A tryptophan on a β-strand, with acidic loops nearby, distinguishes this site on the Activator of Hsp90 ATPase homologue 1/2-like C-terminal domain-containing protein from Microbacterium. The design directed at it is a three-helix minibinder of 72 residues. All structures and binding changes described here are computed predictions, not measurements.

Target sequence: MSITSPVIEKHPSGYRLVYEDVYATGIRDLWQAITDRDRIARWMVDLTGDLRLSGTWSVVAEGDAPPWAAGTITACEAPRSFTTTWHAIEEEPTELVVTLEEVEGGTRMRLVHTGIRSIFYGAGWQTYLERLQAHLAGQPFAQDWDARFAELSPEYEERFGAL

Starting binder sequence: MSEERAEKVRKMFLAFRKRLLEKPSPLGNGAQEIFYFERFLERSKSKLTKEQYDSFKKEFEEAKKQYEEMKQ

Predicted structure:
């Protein structure tokens, strides 16, 4: 199973990136996989904080160093949608919107990241979303993260550069 | 002076190095750690002396190389 090529488009504050795929699981399982800290840590990243409405989160950091990214949940309607700010270190804040819809064969997830200014997010999200598919299927990851990211990067460099 | 920024960069580098080399994520996404630290260092360049920047850049490149060797 593969991730459908995203929509990538210009936005006043950078770019807008849209991934949309059907995942072979129920809406509540997918919701837990993308909102429960322990689940997220299995396919993407270890977080701390509160992932509920008005809660703040950050990537777990070492010692006194600031986290690489943090955000605030600004909208949440479980199990169908959430919105979070996404503020990576040394970047302007961005916004992530995720929506889920029950469909035949599973759950459609639409992931929209707006205001990004780095092409890293294209290959990065695809690599993580492929890992989400494996996690939901109870399968090992097909490839080393760094290797897959590097493999995808030329296509994303070309697509962002064409805009 | 540049001492305040250099101390911040040193703190960030030590955390980055530990996460990359000593306590690597079981998810194997060190390229993400490398990306964020490199950007932080490059954005610090104007606030560092050339000697400070070159020293941090050398240490960063050595850590990155060691990580890549670990992954082979």
């Amino acid at each position: 199973m593969s991730i459908t090529s995203p929509v990538i488009e210009k936005h006043p504050s950078g770019y807008r990136l849209v991934y949309e795929d059907v995942y072979a699981t129920g809406i509540r399982d997918l919701w837990q996989a993308i909102t429960d800290r322990d689940r997220i840590a299995r396919w993407m990243v270890d977080l701390t904080g509160d992932l509920r409405l008005s809660g703040t989160w950050s990537v777990v950091a070492e010692g006194d160093a600031p986290p690489w990214a943090a955000g605030t949940i600004t909208a949440c309607e479980a199990p169908r949608s959430f919105t979070t700010t996404w503020h990576a270190i040394e970047e302007e804040p961005t916004e992530l919107v995720v929506t889920l819809e029950e469909v035949e064969g599973g759950t459609r997830m639409r992931l929209v990241h707006t205001g990004i200014r780095s092409i890293f997010y294209g290959a990065g999200w695809q690599t993580y979303l492929e890992r989400l598919q494996a996690h939901l299927a109870g399968q090992p990851f097909a490839q080393d993260w760094d290797a897959r990211f590097a493999e995808l990067s030329p296509e994303y460099e070309e697509r962002f550069g064409a805009l | 002076m540049s001492e305040e920024r250099a101390e911040k960069v040193r703190k960030m580098f030590l955390a980055f190095r530990k996460r990359l080399l000593e306590k690597p994520s079981p998810l194997g996404n060190g390229a993400q750690e490398i990306f964020y630290f490199e950007r932080f260092l490059e954005r610090s360049k104007s606030k560092l002396t050339k000697e400070q920047y070159d020293s941090f850049k050398k240490e960063f490149e050595e850590a990155k190389k060691q990580y890549e060797e670990m992954k082979q």

The tryptophan, target Trp68, initially meets binder helices 1 and 2. The binder's connecting loop and the start of helix 2 reach target Trp43, Met44, Tyr128, Trp145 and Asp146, while its basic side chains pair with target Glu62, Glu91, Asp144 and Asp146. Each candidate is made from, and compared with, the template, meaning the best design so far.

The first candidate, E33D+F40L, ranks higher than the starting design. In helix 2, the shorter Asp33 keeps the hydrogen bond to target Trp68, and Leu40 reaches target Ile89 as well as Glu90, which phenylalanine already touches. Binder Tyr36 also gains target Ile89, and binder Phe16 meets target Trp68 as binder Arg19 shifts to target Ala61. Smaller side chains may let the helices settle closer, although neither mutation is tested alone. Both enter the template.

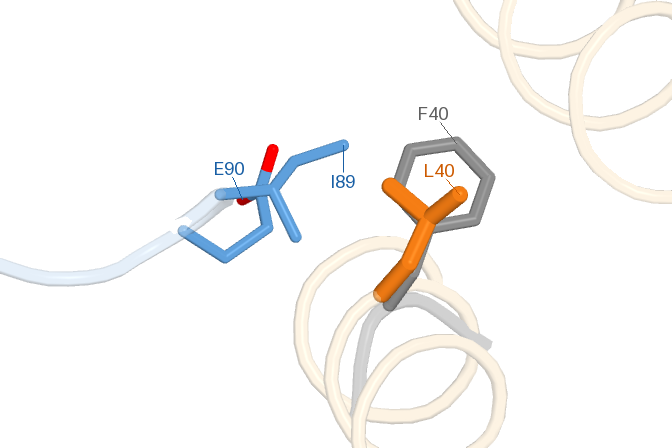
F40L beside target Ile89 and Glu90, with the old side chain gray, the new one orange and target residues blue. These views use one predicted model apiece and draw its polar contacts as dashes; the text goes by what most predictions agree on, which may be fewer bonds.

A15R+Q32K ranks far lower and yields no reliable binding geometry. In the template, Ala15 of helix 1 touches target Glu62, while Gln32 of helix 2 lies among target Phe120, Tyr128 and Trp145 and hydrogen-bonds to the tyrosine. Burying a lysine charge among these rings may be costly, and arginine may crowd position 15.

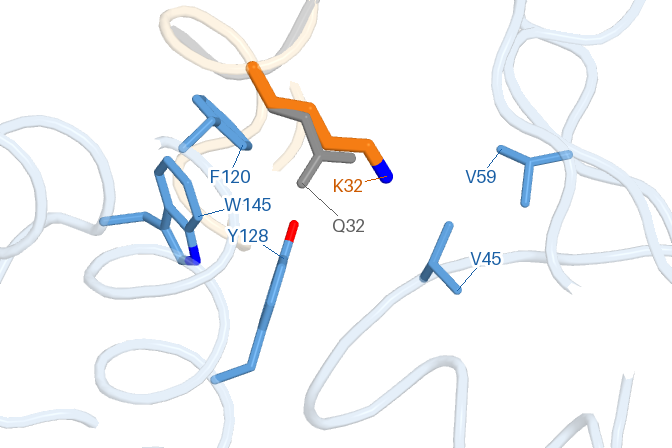
Q32K overlaid on the template's pose, near target Phe120, Tyr128 and Trp145.

With L40M+K71Q, the design again ranks far lower, and its placement is uncertain. Glutamine cannot form the salt bridges that binder Lys71, in helix 3, makes with target Asp144 and Asp146. That loss is a plausible cause, as is a more flexible methionine replacing leucine against target Ile89 and Glu90.

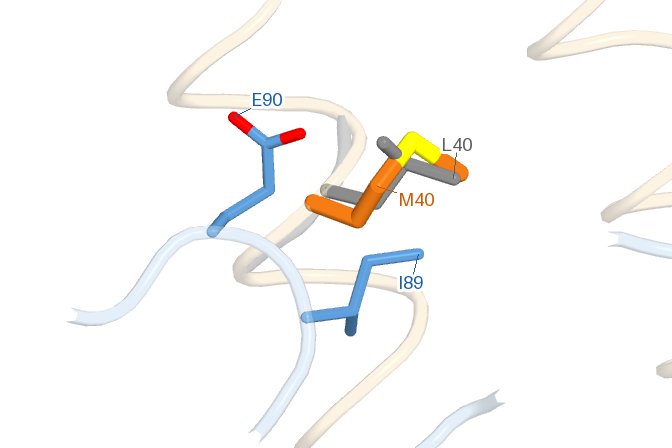
L40M overlaid on the template's pose, beside target Ile89 and Glu90.

A31P+F35I also ranks far lower, with no dependable complex to inspect. Binder Ala31, near the start of helix 2, makes a backbone hydrogen bond to target Asp146, and proline lacks the amide hydrogen for it. The β-branched isoleucine may also substitute poorly for binder Phe35 against target Phe120.

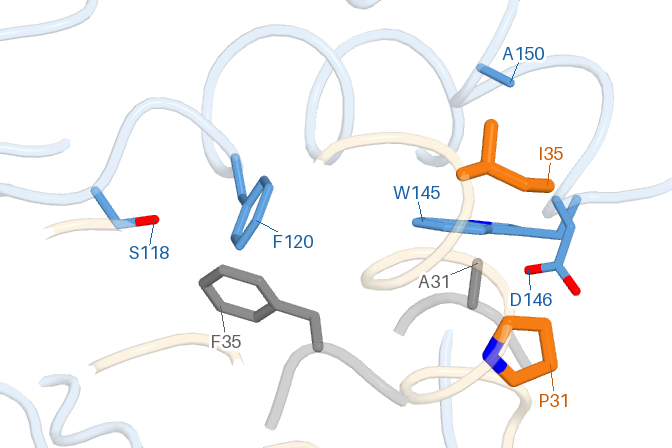
A31P+F35I with target Phe120, Trp145 and Asp146.

The candidate carrying K11M+Q32L ranks lower. In binder helix 1, Met11 rests on target Ala65 and Pro66, which lysine only grazes. Binder Leu32, however, keeps only target Phe120, giving up Trp145 and Tyr128 along with the hydrogen bond. The added nonpolar contact apparently fails to offset the loss of glutamine's amide.

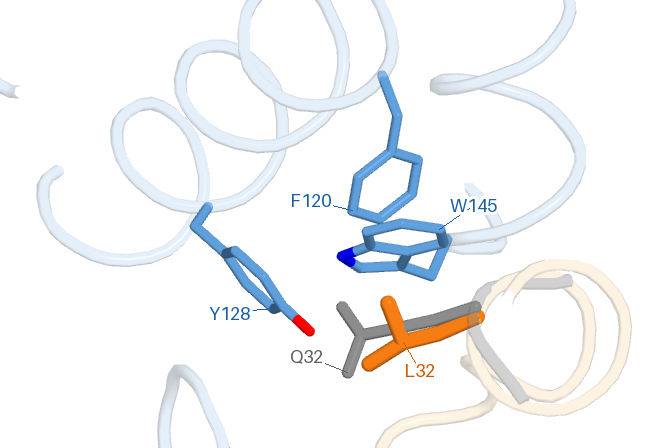
Q32L with target Phe120, Tyr128 and Trp145.

A31K+R39Y ranks far lower, and the binder cannot be placed with confidence. The template's small Ala31 fits against target Trp145 and Asp146, where a lysine may lack room despite its complementary charge. Further along helix 2, binder Arg39 lies against target Glu90 and Glu91 and forms a salt bridge with the latter, which a neutral tyrosine cannot replace. Either mutation could account for the drop.

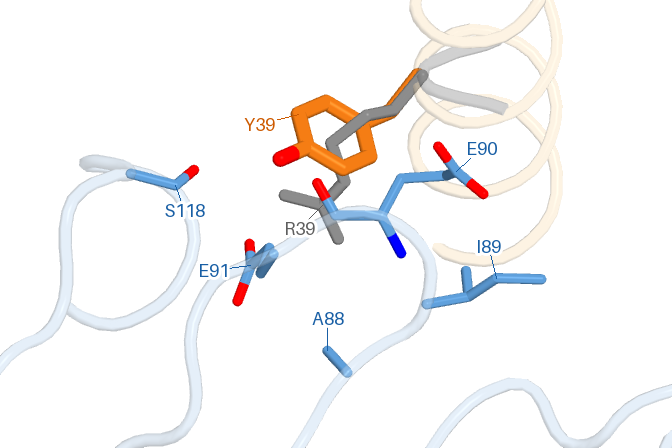
R39Y overlaid on the template's pose, near target Ile89, Glu90 and Glu91.

A15M+Q32W ranks lower than the template. Binder Trp32 retains glutamine's partners, including the hydrogen bond to target Tyr128, and adds target Tyr121 and Gly124. Binder Met15 trades target Glu62 for Ala61, Ala65 and Trp68, while binder Leu40 loses target Ile89. The contacts, mostly gains, do not readily explain the result.

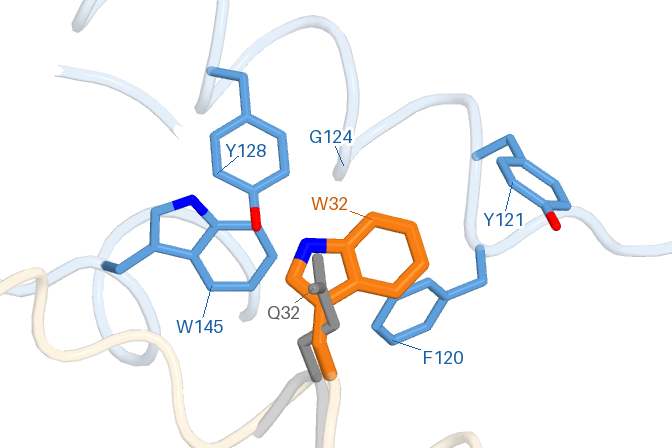
Q32W among target Phe120, Tyr121, Gly124, Tyr128 and Trp145.

Introducing F16Y+L27I gives a candidate that ranks lower. Binder Phe16 in helix 1 rests on target Trp68, whereas tyrosine only brushes it. In the binder's loop, Ile27 keeps target Met44 and the backbone hydrogen bond to target Arg131, but loses leucine's contacts with target Trp43 and Phe141. Binder Phe37 also leaves target Trp68. Looser packing against these aromatic rings is a likely cause, though the share of each mutation is unknown.

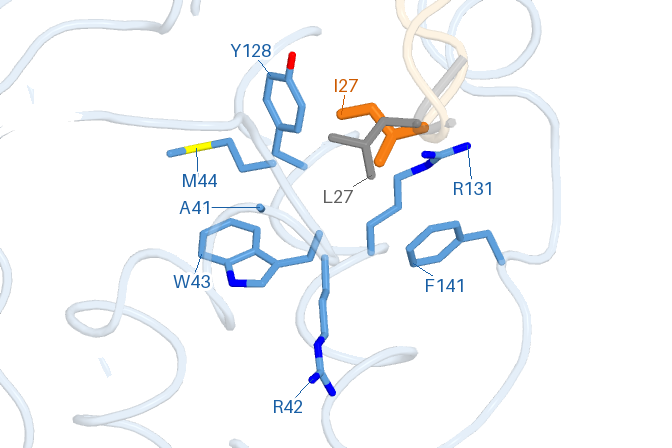
L27I near target Trp43, Met44, Arg131 and Phe141.

The pair Q32M+R43Q ranks far lower. Like leucine before it, binder Met32 touches only target Phe120, losing Trp145, Tyr128 and the hydrogen bond to the tyrosine. Binder Gln43, later in helix 2, preserves arginine's hydrogen bond to the backbone of target Glu90 but no longer lies against that residue, and it removes a positive charge beside an acidic loop. Both changes plausibly weaken the polar match between the surfaces.

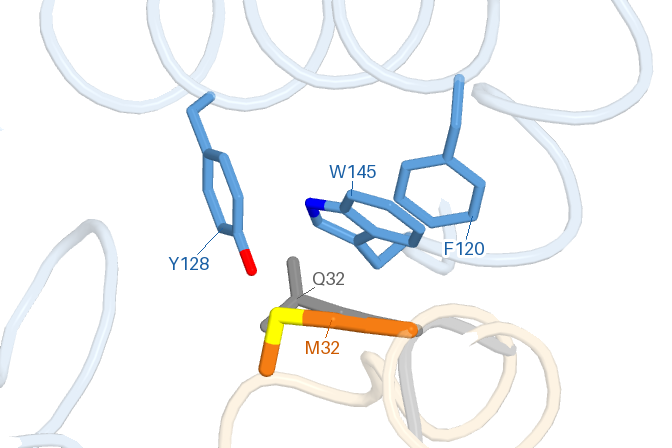
Q32M with target Phe120, Tyr128 and Trp145.

With F35L+Y36I, two neighboring mutations in helix 2, the design ranks higher. Binder Leu35 keeps target Phe120 and also reaches Phe149. Binder Ile36 stays on target Trp68 but gives up Ile89, which binder Leu40 also leaves and binder Met12 now meets. Binder Gln32 loses target Phe120. Compact aliphatic side chains may fit against the target's rings better than the bulkier aromatic pair, although the contacts show losses as well as gains. Both mutations are carried forward.

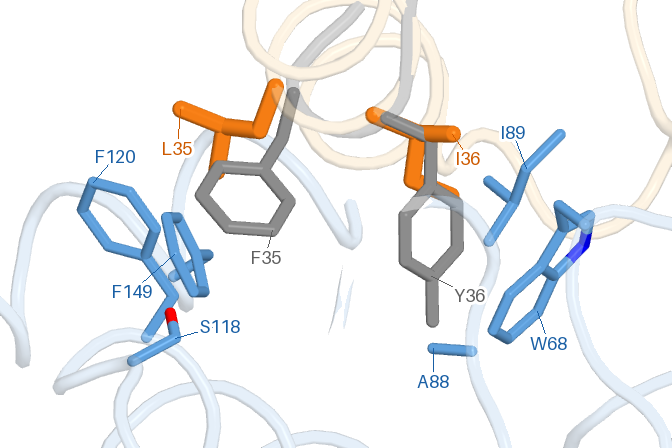
F35L+Y36I with target Trp68, Ile89, Phe120 and Phe149.

N29T+A31E ranks far lower than this new template and leaves the binding geometry unresolved. Asn29, in the binder's loop, hydrogen-bonds to target Tyr128 and leans on Trp145, and the shorter, branched threonine may not reach the tyrosine. Glutamate at position 31 would put a negative charge next to target Asp146, so repulsion is another possible cause.

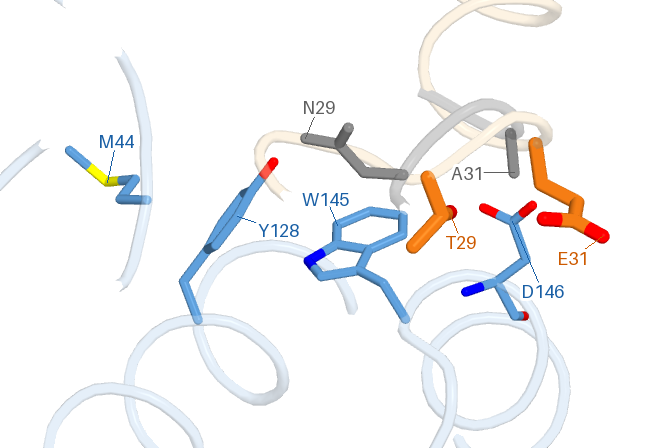
N29T+A31E overlaid on the template's pose, near target Tyr128, Trp145 and Asp146.

The candidate with L27I+E68K ranks higher. This time binder Ile27 holds target Trp43, Met44 and the backbone hydrogen bond to Arg131, and exchanges target Phe141 for Trp145. Position 68, in binder helix 3, makes no lasting target contact as either glutamate or lysine, though a more positive binder may suit this acidic site. Elsewhere, binder Lys23 gains a salt bridge with target Glu62. Because L27I also appears in a lower-ranked candidate, the difference may lie in its partner mutation or in the changed template. Both mutations join the template.

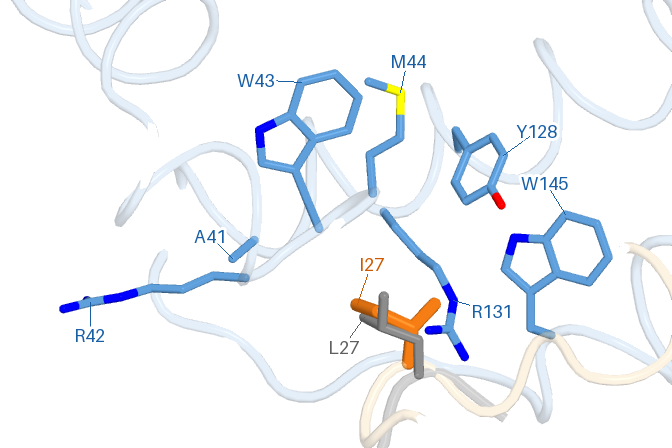
L27I near target Trp43, Met44, Arg131 and Trp145.

A15L+I27R ranks far lower. Binder Arg27 keeps the backbone hydrogen bond to target Arg131, adds one to the backbone of target Met44 and touches Val45, but it gives up isoleucine's packing against Trp43, Met44 and Trp145. Binder Leu15 retains target Glu62 and loses Ala61, while binder Lys18 loses its packing against Glu62 and binder Lys23 its salt bridge. A charged residue probably suits the hydrophobic patch poorly, and the larger leucine may disturb helix 1.

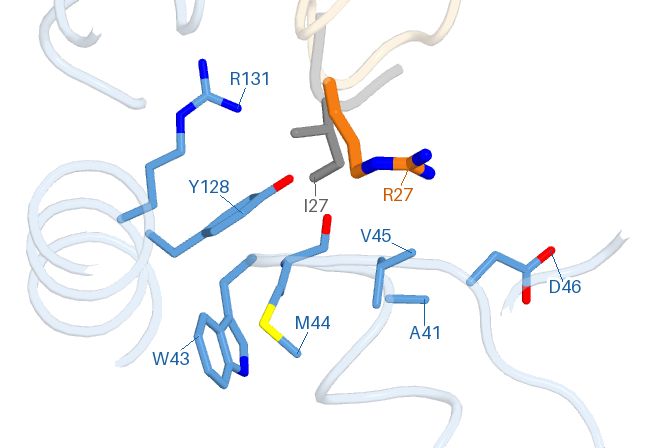
I27R with target Trp43, Met44, Val45 and Arg131.

Combining N29D+I36F produces a design that ranks far lower, without a trustworthy pose. Aspartate has nearly the shape of binder Asn29, but it would bring a negative charge to target Tyr128 and Trp145, close to Asp146. Phenylalanine returns a bulky ring to the place where binder Ile36 meets target Trp68. Earlier templates accommodate tyrosine there, which makes the aspartate the likelier cause, although it is not tested alone.

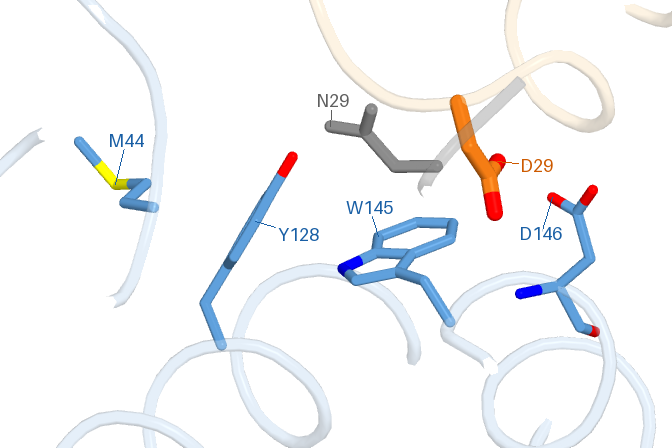
N29D with target Met44, Tyr128, Trp145 and Asp146.

N29W+G30K likewise ranks far lower, and no clear binding mode emerges. Binder Gly30 begins helix 2 and forms a backbone hydrogen bond to target Asp146, just after Asn29 engages target Tyr128 and Trp145. Two large side chains probably crowd this junction, and lysine may not adopt the backbone shape that glycine allows.

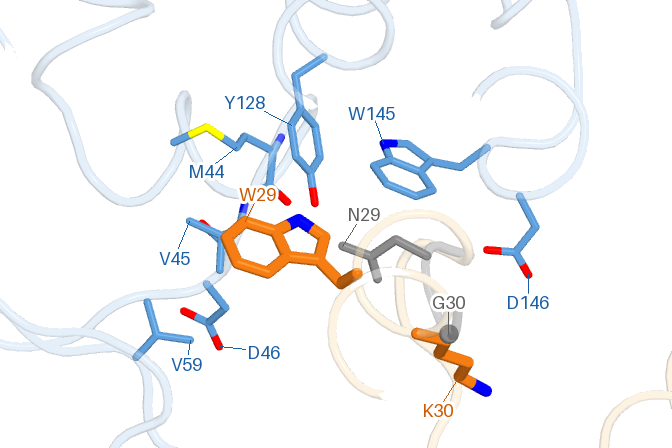
N29W+G30K overlaid on the template's pose, near target Met44, Tyr128, Trp145 and Asp146.

The A15Y+A31K candidate ranks far lower, with its position on the target in doubt. Both mutations replace alanines that sit directly against target loops, binder Ala15 against Ala61 and Glu62, and binder Ala31 against Asp146. Every larger residue tried at either position belongs to a lower-ranked candidate. That pattern suggests limited room, although each case includes a second mutation.

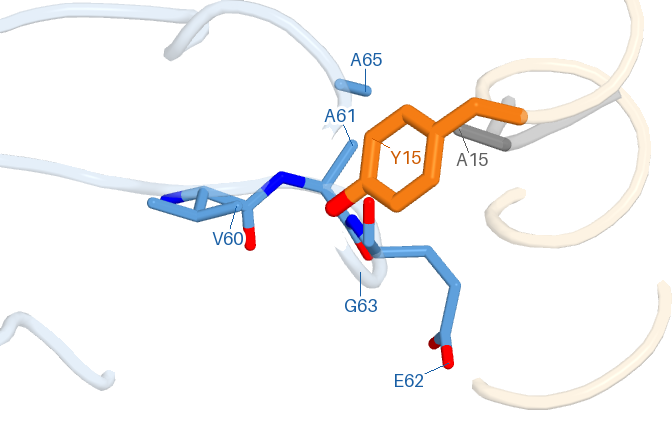
A15Y overlaid on the template's pose, beside target Ala61, Glu62 and Ala65.

F16P+I36V ranks far lower and gives no reliable complex. In the template, Phe16 and Ile36 both press on target Trp68, from helices 1 and 2 respectively. Proline removes the aromatic ring and is likely to distort helix 1, while the shorter valine may reach the tryptophan less well.

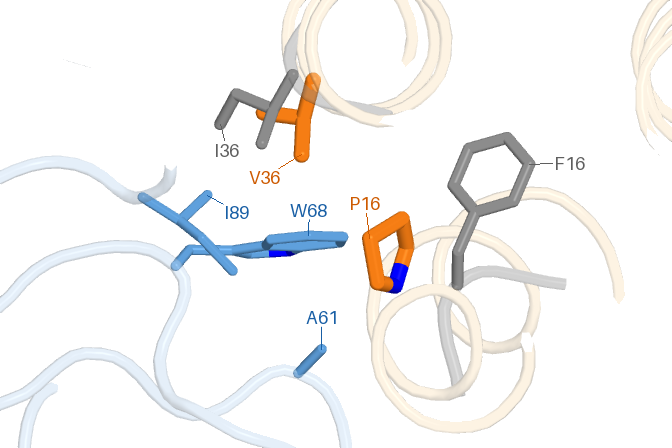
F16P+I36V overlaid on the template's pose, near target Ala61, Trp68 and Ile89.

The best design overall carries L27I+E33D+F35L+Y36I+F40L+E68K. It ranks far higher than the starting design, and its interface is predicted with confidence.

Final binder sequence: MSEERAEKVRKMFLAFRKRLLEKPSPIGNGAQDILIFERLLERSKSKLTKEQYDSFKKEFEEAKKQYKEMKQ

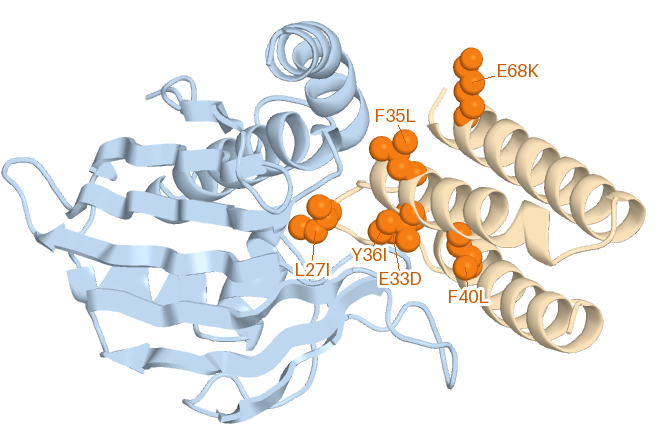
The final complex, with the target pale blue, the binder pale orange and the side chains that differ from the start shown as orange spheres.

The predictions favor a binder that covers the target's hydrophobic patches mainly with medium-sized nonpolar side chains. Binder Met12, Phe16 and Ile36 surround target Trp68, binder Leu35 meets target Phe120 and Phe149, and binder Ile27 lies against target Trp43, Met44 and Trp145. Leucine also suits position 40, beside target Glu90. Where the loop enters helix 2, the preference is for small or neutral polar residues: binder Asn29 and Gln32 hydrogen-bond to target Tyr128, while Gly30 and Ala31 present their backbone to target Asp146. Basic residues line the edges, with binder Lys18 and Lys23 at target Glu62, binder Arg5, Lys8, Arg39 and Arg43 at the target loop bearing Glu90 and Glu91, and binder Lys71 at target Asp144 and Asp146.

The same predictions disfavor enlarging binder positions 15, 30 or 31, replacing the amides at 29 and 32, placing arginine at 27, putting proline at 16 or 31, and removing the positive charges at 39, 43 or 71. A larger residue that makes more contacts, such as tryptophan at 32, does not guarantee better predicted binding. Since every candidate carries two mutations, these preferences for single positions remain inferences.